The surface that the binder covered on the FCD domain-containing protein from Rhodococcus sovatensis was mostly helical, with nonpolar side chains lying alongside a few charged ones. Every structure and every effect on binding described here was predicted by computation, and none was measured.

Target sequence: MYELRRTLESRGIVRAMEDSTVQHNRRSIEDEVNSWRQLLDSSFESTDVVLMDERFHTTLLAASGNSALTDALRAVNAKVRPVRMLGPMSPEDFREQIGEHIGIGELLLDGKLGDALSALEAHIDSSRDRVIARAEQAASLAGAVRT

The starting design, a 75-residue minibinder: HRLARKARRKHDKLQRMVRDGAPFWDIVVQFSSSVVALMELKDAMGDDPELQRTFRELRAGQREVYAILQRALNQ

Modelled complex:
């Protein structure tokens, strides 16, 4: 699932790089970035953060203007959501995620598409390792019943 | 109110699954569905005191199930 997620989200930025007529919807990205800025001083629920992260990534992909890509990403999100919700998030991890989301959004708004792509890919890759670890733990619990 | 009824249905199913000892992964999947429905209620409830009361009730129940799931993961 993470290879597909990475492919879909990267494609959103790459299509804007390849075609000068494809431009990200600025209002959508500005609104999403502002929502993450407002979280800096807030308490949080780890499970809510999973959903807010999904919204960030779908908003960015949708801003590039291809609903088929966005629909595919929503399907991937639904499949990994249960595993992601099992992972608790420290306040330090939450603060880091806020900064990464703001940074990616600002790079897109500044037209720095190559930098935004690199930051997005790094962000997805770091998230993958946590999800894999939780999936293995959950499978081990289920496997203990069977094996 | 529609979203509140949806969130309550999802939570009631989750509670039955926990009570009845459904498989761990099935409970986790239903838990995630319940969290989604509660977020939809949170986004729509505004200042309505009845909806806010429903939200707080369901959030407390979700936290209880989350703790059960975390204990199972950690033994």
């Amino acid at each position: 699932m993470y290879e597909l997620r990475r492919t879909l989200e990267s494609r959103g930025i790459v299509r804007a790089m390849e075609d000068s007529t494809v431009q990200h919807n600025r209002r959508s990205i500005e609104d999403e970035v502002n929502s993450w800025r407002q979280l800096l001083d807030s308490s949080f629920e780890s499970t809510d953060v999973v959903l807010m992260d999904e919204r960030f990534h779908t908003t960015l992909l949708a801003a590039s203007g291809n609903s088929a890509l966005t629909d595919a990403l929503r399907a991937v999100n639904a499949k990994v959501r249960p595993v992601r919700m099992l992972g608790p998030m420290s306040p330090e991890d939450f603060r880091e995620q806020i900064g990464e989301h703001i940074g990616i959004g600002e790079l897109l708004l500044d037209g720095k598409l190559g930098d935004a792509l690199s930051a997005l890919e790094a962000h997805i890759d770091s998230s993958r390792d946590r999800v894999i670890a939780r999936a293995e733990q959950a499978a081990s619990l289920a496997g203990a019943v069977r094996t | 109110h529609r979203l509140a009824r949806k969130a309550r249905r999802k939570h009631d199913k989750l509670q039955r699954m926990v009570r009845d000892g459904a498989p761990f992964w099935d409970i986790v999947v239903q838990f995630s569905s319940s969290v989604v429905a509660l977020m939809e209620l949170k986004d729509a409830m505004g200042d309505d005191p009845e909806l806010q009361r429903t939200f707080r009730e369901l959030r407390a129940g979700q936290r209880e199930v989350y703790a059960i799931l975390q204990r199972a993961l950690n033994q």

The binder's second and third helices met the target at three neighboring areas: the acidic Glu45 and Asp48 with nearby Thr47 and Leu51, a stretch from Arg81 to Leu86, and a segment near the C terminus that included Gln137, Ala138 and Leu141. Each mutant was compared with the parent, meaning the best design up to that point.

The first mutant combined Val28Tyr and Arg59Ala. Val28, in the binder's second helix, had rested on the target's Pro82 and Leu86, while Arg59, in the third, had formed salt bridges with the target's Glu45 and Asp48. The pair was computed to be strongly unfavorable and was dropped. The mutant could not be placed on the target with confidence, so its contacts were unknown. Crowding by tyrosine and the loss of the positive charge were both plausible causes.

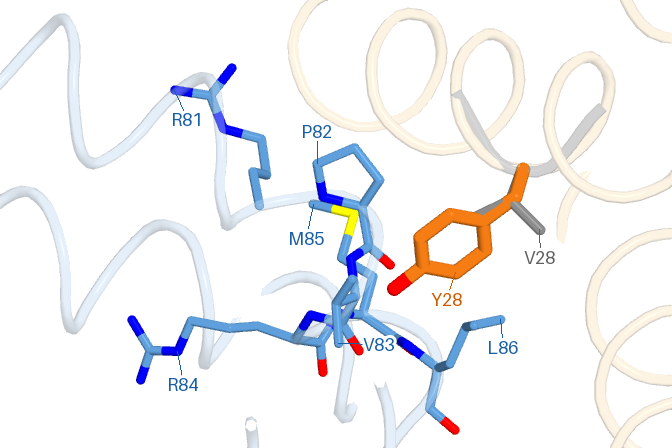
Val28Tyr, laid onto the parent's pose near target residues Arg81 to Leu86, with the old side chain in gray, the new one in orange and the target's residues in blue. Throughout, dashed lines are the polar contacts of just the one model drawn; the text follows the consensus of the predictions, so the two can differ.

Trp25Met replaced a large second-helix ring that had lain against the target's Pro82, Val83 and Ala138. This mutant was a better predicted binder and became the parent. Methionine only grazed Val83 and Ala138, but the binder's Tyr66 gained a hydrogen bond to the backbone of the target's Met85. A slimmer, more flexible side chain may have let the helices settle more comfortably onto the surface.

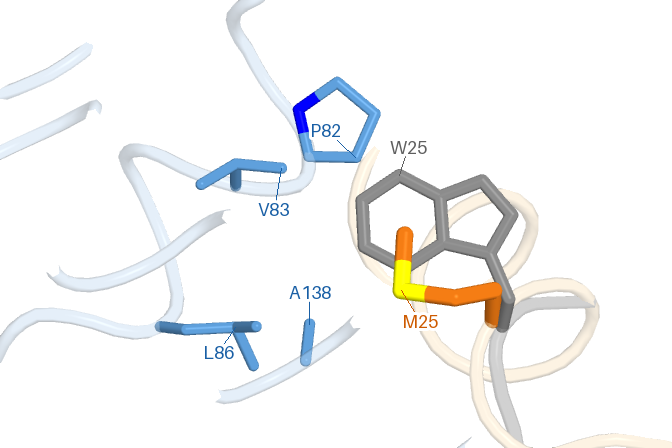
Trp25Met with the target's Pro82, Val83, Leu86 and Ala138.

Tyr66Glu changed the third-helix residue that made that hydrogen bond and also touched the target's Thr47. The substitution was expected to hurt, and tyrosine stayed. Glutamate kept neither contact and brought a negative charge close to the target's Glu45. Repulsion probably added to the cost of losing the ring and its hydroxyl.

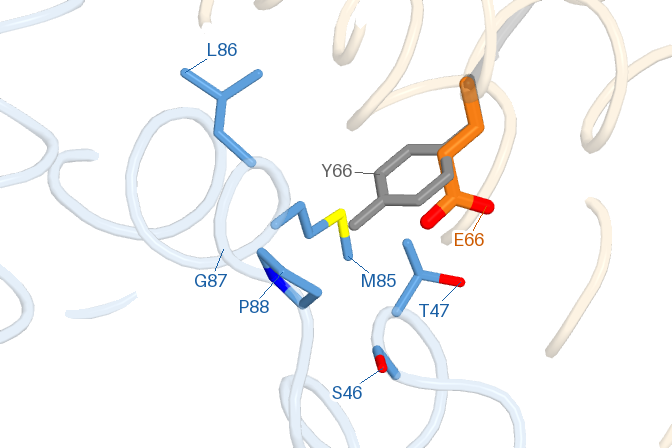
Tyr66Glu with the target's Thr47, Met85 and Leu86.

Farther along the third helix came Leu73Ile. Leucine had packed against the target's Leu86 and Gln137, with a backbone hydrogen bond to the latter. Predicted binding was essentially unchanged, so the parent was kept. Isoleucine lacked the hydrogen bond but touched both residues, suggesting that a nonpolar side chain of this size could serve in either shape.

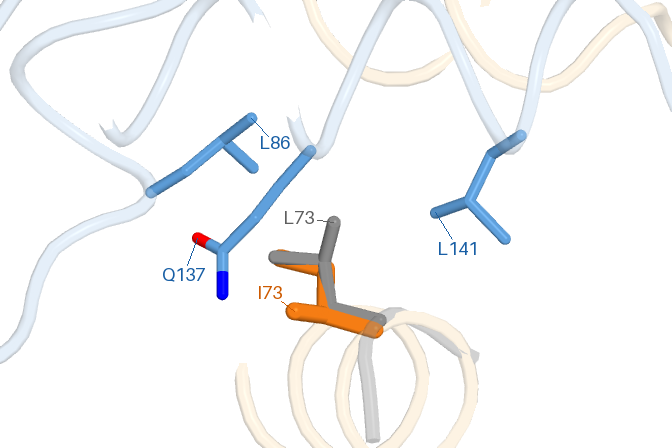
Leu73Ile with the target's Leu86, Gln137 and Leu141.

Leu73Glu put a charge in place of the same leucine, next to the target's Leu86 and Gln137. The result was a poorer predicted binder, which was set aside. Glutamate left both partners for the target's Leu141, and although the binder's Tyr66 gained a hydrogen bond to the Leu86 backbone, this did not compensate. A carboxylate was probably a poor cover for the nonpolar surface that leucine and isoleucine had both reached.

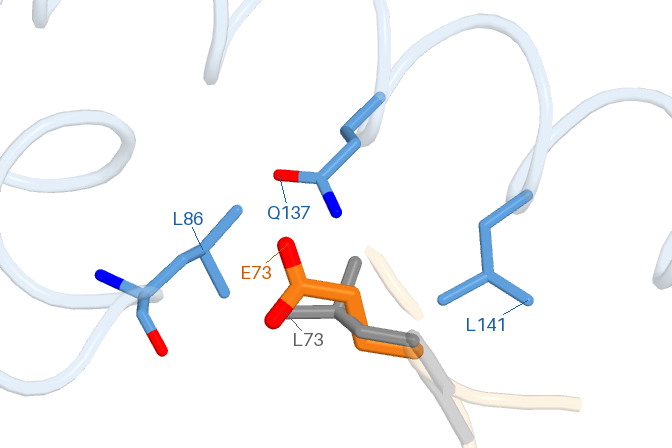
Leu73Glu with the target's Leu86, Gln137 and Leu141.

Phe31Tyr added a hydroxyl to a second-helix ring that sat against the target's Thr47. It was computed to be unfavorable and was not retained. Tyrosine touched the target's Met85 as well as Thr47, but the binder's Tyr66 lost its hydrogen bond to the Met85 backbone. The two tyrosines may have competed for the same small area.

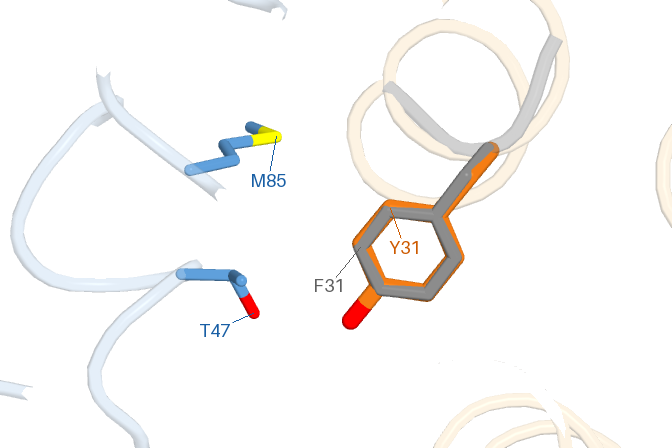
Phe31Tyr with the target's Thr47 and Met85.

Tyr66Thr placed a short, neutral residue where the binder's tyrosine had spanned the target's Thr47 and the Met85 backbone. This was expected to hurt, leaving the parent in place. Threonine made no lasting contact with the target, its hydroxyl presumably being too close to the helix to reach. The penalty at this position therefore did not require a negative charge.

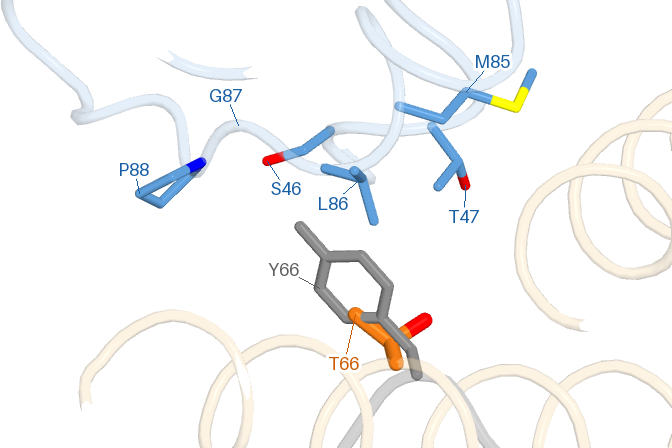
Tyr66Thr with the target's Thr47, Met85 and Leu86.

Val28Ala and Val29Arg were made together in the second helix. Both valines had touched the target's Pro82, and Val28 had also touched Leu86. The double mutant was a much better predicted binder, and both substitutions were carried forward. Ala28 only brushed Pro82, Arg29 still packed against it, and the binder's Phe24 now reached Leu86. Alanine may have cleared space for that ring, while arginine offered a long nonpolar stem with a water-friendly tip. Neither substitution had been tested alone, so the credit could not be divided.

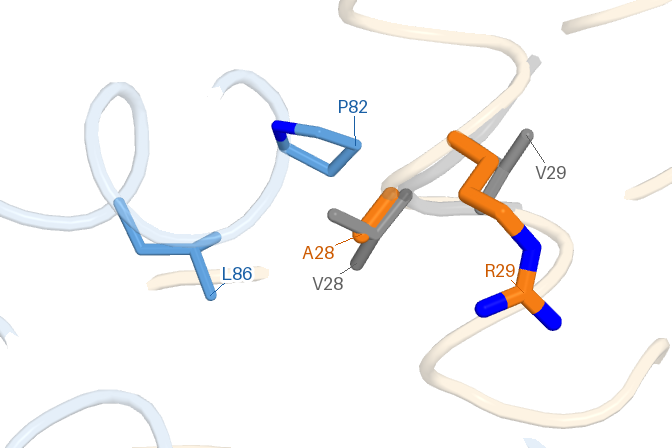
Val28Ala and Val29Arg with the target's Pro82 and Leu86.

Ala28Ile enlarged the binder residue that now lay just within reach of the target's Pro82. It was computed to be unfavorable, and alanine remained. Isoleucine packed against both Pro82 and Leu86, but the binder's Phe24 lost its contact with Leu86. This supported the idea that position 28 did more by leaving room than by making contacts of its own.

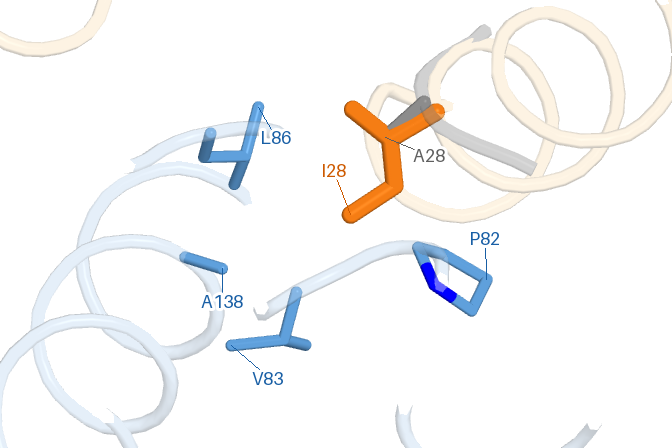
Ala28Ile with the target's Pro82, Val83, Leu86 and Ala138.

Another mutant paired Ala28Val with Lys42Asn, both in the second helix. Alanine had made only its faint contact with the target's Pro82, whereas lysine had formed a salt bridge with the target's Asp48. Together they were expected to hurt severely, and neither was kept. Valine regained Pro82 and Leu86, asparagine found no steady partner, and the binder's Ser32 came away from the target's Arg81. Extra bulk and the missing salt bridge could each have contributed.

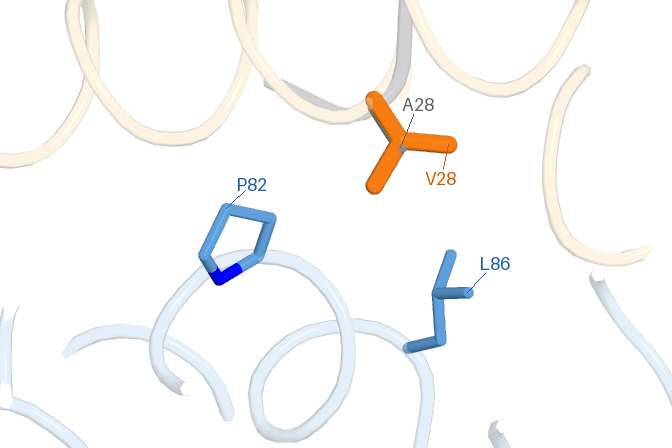
Ala28Val with the target's Pro82 and Leu86.

His11Leu lay in the binder's first helix, where histidine had made no sustained contact with the target. The substitution was computed to be favorable and joined the parent. Leucine made no such contact either, so the interface did not explain the gain. Leucine forms helices more readily than histidine and might have steadied the binder's own fold.

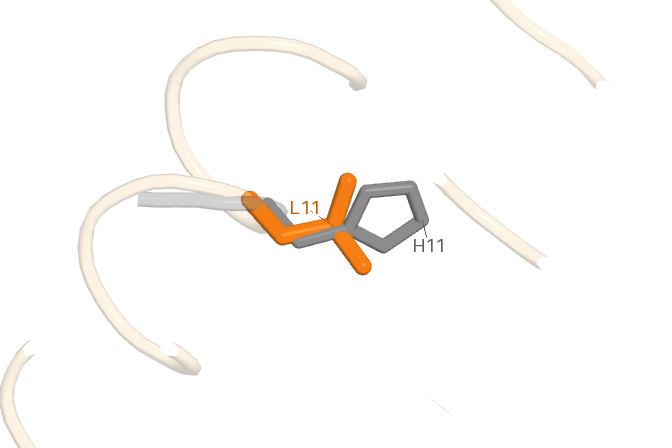
His11Leu, with no target residue near enough to be drawn.

Phe24Trp enlarged a second-helix ring that by then touched the target's Leu86, Ala138, Leu141 and Val145. The mutant was a far poorer predicted binder and was discarded. Tryptophan held on to Leu86 alone, and the binder's Met25 lost Ala138. The double ring was probably too large to sit among these nonpolar residues as phenylalanine had.

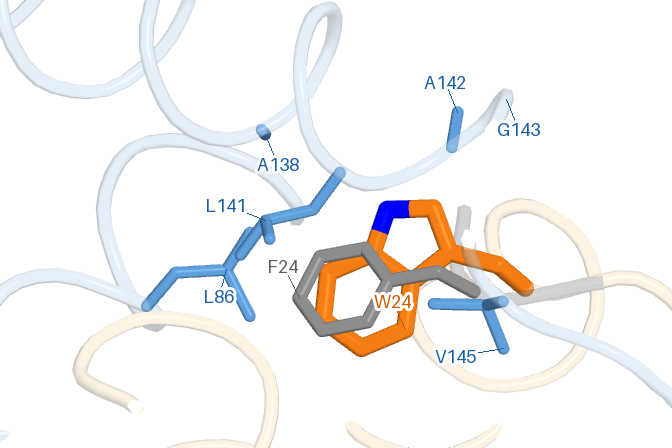
Phe24Trp with the target's Leu86, Ala138, Leu141 and Val145.

Ile27His altered a nearby binder residue that had leaned on the target's Val145. The computed effect was strongly unfavorable, so isoleucine stayed. Histidine had no stable contact with the target. Its polar ring was likely a poor match for valine, though disturbed packing within the binder might also have contributed to so large a penalty.

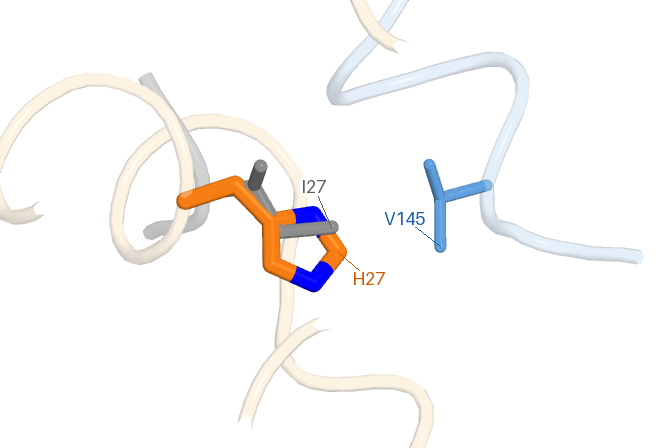
Ile27His with the target's Val145.

Ser32Asp was combined with Tyr66Asn. The binder's serine had sat against the target's Arg81 and Pro82, and its tyrosine against Thr47 and the Met85 backbone. This combination was expected to hurt greatly and went no further. Aspartate kept both neighbors and added a salt bridge to Arg81, but asparagine lost touch with the target, and the binder's Met25 lost Ala138. Earlier replacements of Tyr66 made asparagine a likely contributor, while the effect of aspartate alone remained unknown.

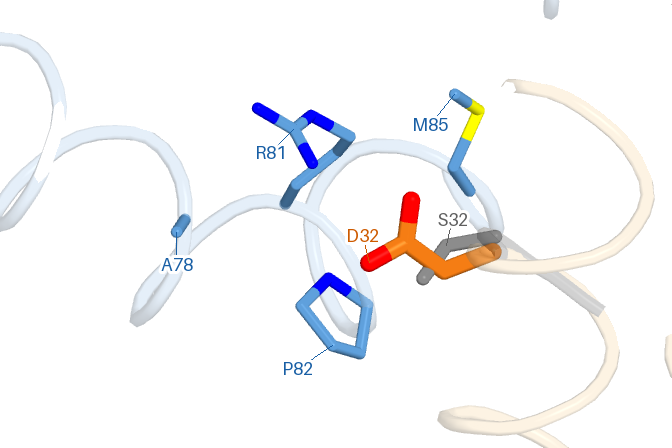
Ser32Asp with the target's Ala78, Arg81, Pro82 and Met85.

Phe24Val shrank the binder side chain that bridged the target's Leu86, Ala138, Leu141 and Val145. It gave a poorer predicted binder, and the parent stood. Valine reached only Leu141, although the binder's Ala28 picked up a contact with Leu86. Being nonpolar was apparently insufficient without the reach of the ring.

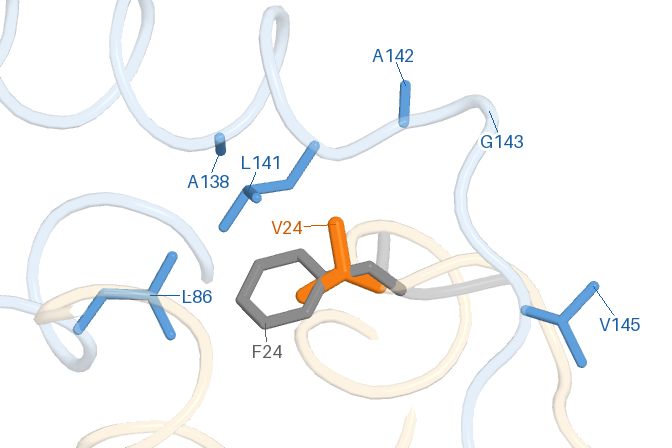
Phe24Val with the target's Leu86, Ala138, Leu141 and Val145.

Ser32Gln lengthened the small binder residue facing the target's Arg81 and Pro82. On its own, this substitution was computed to be highly unfavorable and was rejected. Glutamine retained those contacts, hydrogen-bonded to Arg81 and reached the target's Met85, which the binder's Phe31 had been touching in this parent and now lost. The longer side chain probably crowded a close-fitting part of the interface, at a cost that its new contacts could not repay.

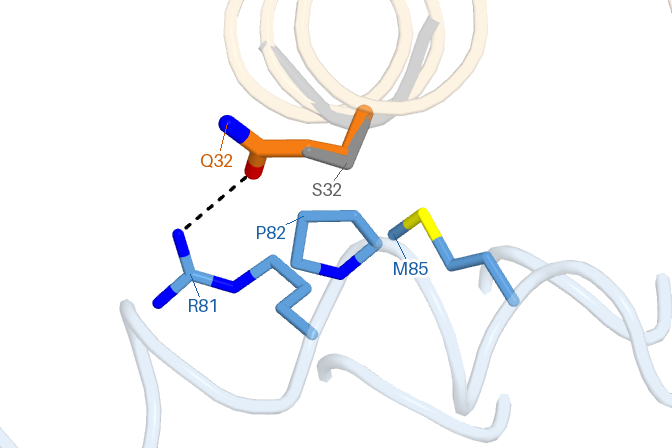
Ser32Gln with the target's Arg81, Pro82 and Met85.

Phe24His offered a smaller, more polar ring in place of the one touching the target's Leu86, Ala138, Leu141 and Val145. It was expected to hurt, and phenylalanine was retained. Histidine kept only Leu141, while the binder's Tyr66 gained packing and a hydrogen bond to the backbone at Leu86. Taken with tryptophan and valine, this suggested that the site needed both the shape and the nonpolar character of phenylalanine.

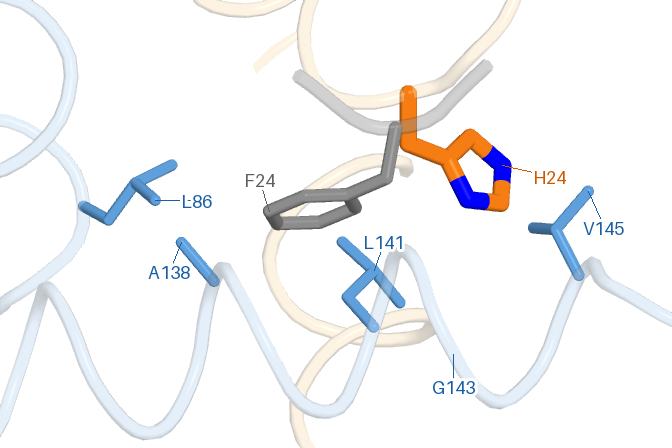
Phe24His with the target's Leu86, Ala138, Leu141 and Val145.

Met39Lys introduced a positive charge where a second-helix methionine had packed against the target's Asp48 and Leu51. The mutant was a much poorer predicted binder and was not adopted. Lysine touched Leu51 but formed no salt bridge with Asp48, and the binder's Arg59 lost its salt bridges to both Glu45 and Asp48. Placing another positive charge near the binder's Lys42 and Arg59 may have upset the existing ion pairs.

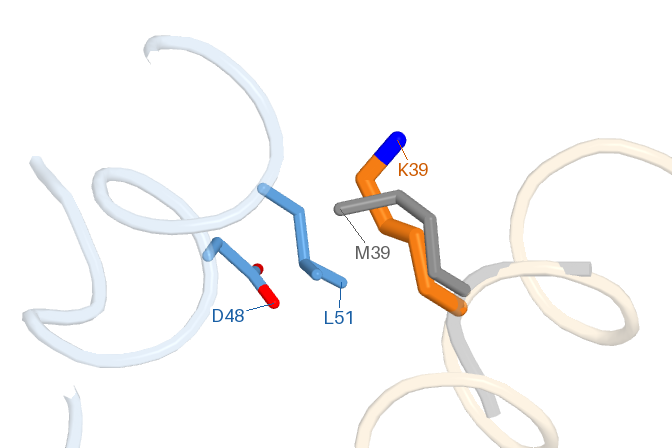
Met39Lys with the target's Asp48 and Leu51.

The best design carried His11Leu, Trp25Met, Val28Ala and Val29Arg. It was a far better predicted binder than the starting design, and its interface was modelled with confidence.

Final sequence: HRLARKARRKLDKLQRMVRDGAPFMDIARQFSSSVVALMELKDAMGDDPELQRTFRELRAGQREVYAILQRALNQ

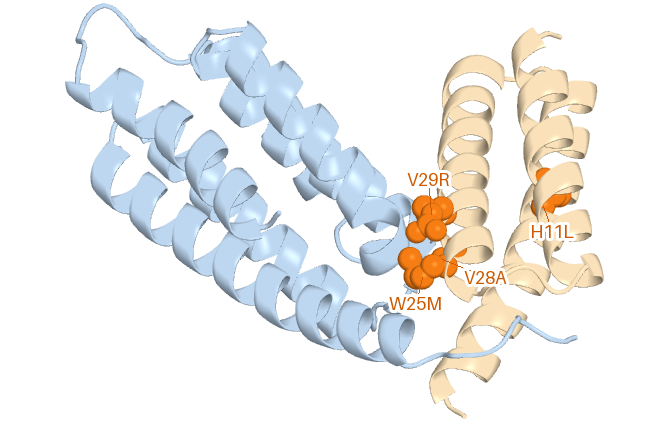
The final complex, with the target in pale blue, the binder in pale orange and the side chains that differ from the starting design as orange spheres.

For this target, the predictions favored nonpolar coverage of Leu86 and the C-terminal segment. The binder supplied it with phenylalanine at 24, isoleucine at 27 against Val145, and leucine or isoleucine at 73. Beside the target's Arg81 and Pro82, they favored modest side chains: methionine over tryptophan at binder position 25, alanine at 28 (introduced together with Arg29) and serine at 32. Near the target's Thr47 and Met85, they preferred phenylalanine at 31 and tyrosine at 66, whose hydroxyl could reach the backbone. Leucine was also favored at 11, away from the interface.

At the target's Glu45 and Asp48, the best design kept salt bridges from Lys42, Arg59 and Arg63, with an uncharged Met39 alongside. Lys42 and Arg59 were replaced only in double mutants and Arg63 never, so their individual worth remained uncertain, as did that of the untested packing by the binder's Val35, Val36, Ile68 and Leu69. The predictions argued against added bulk at 24, 28 or 32, polar replacements at 24, 27 or 73, shorter residues at 24 or 66, and lysine at 39. Several substitutions that added contacts were still computed to be unfavorable, and each of these had cost the binder a contact somewhere else.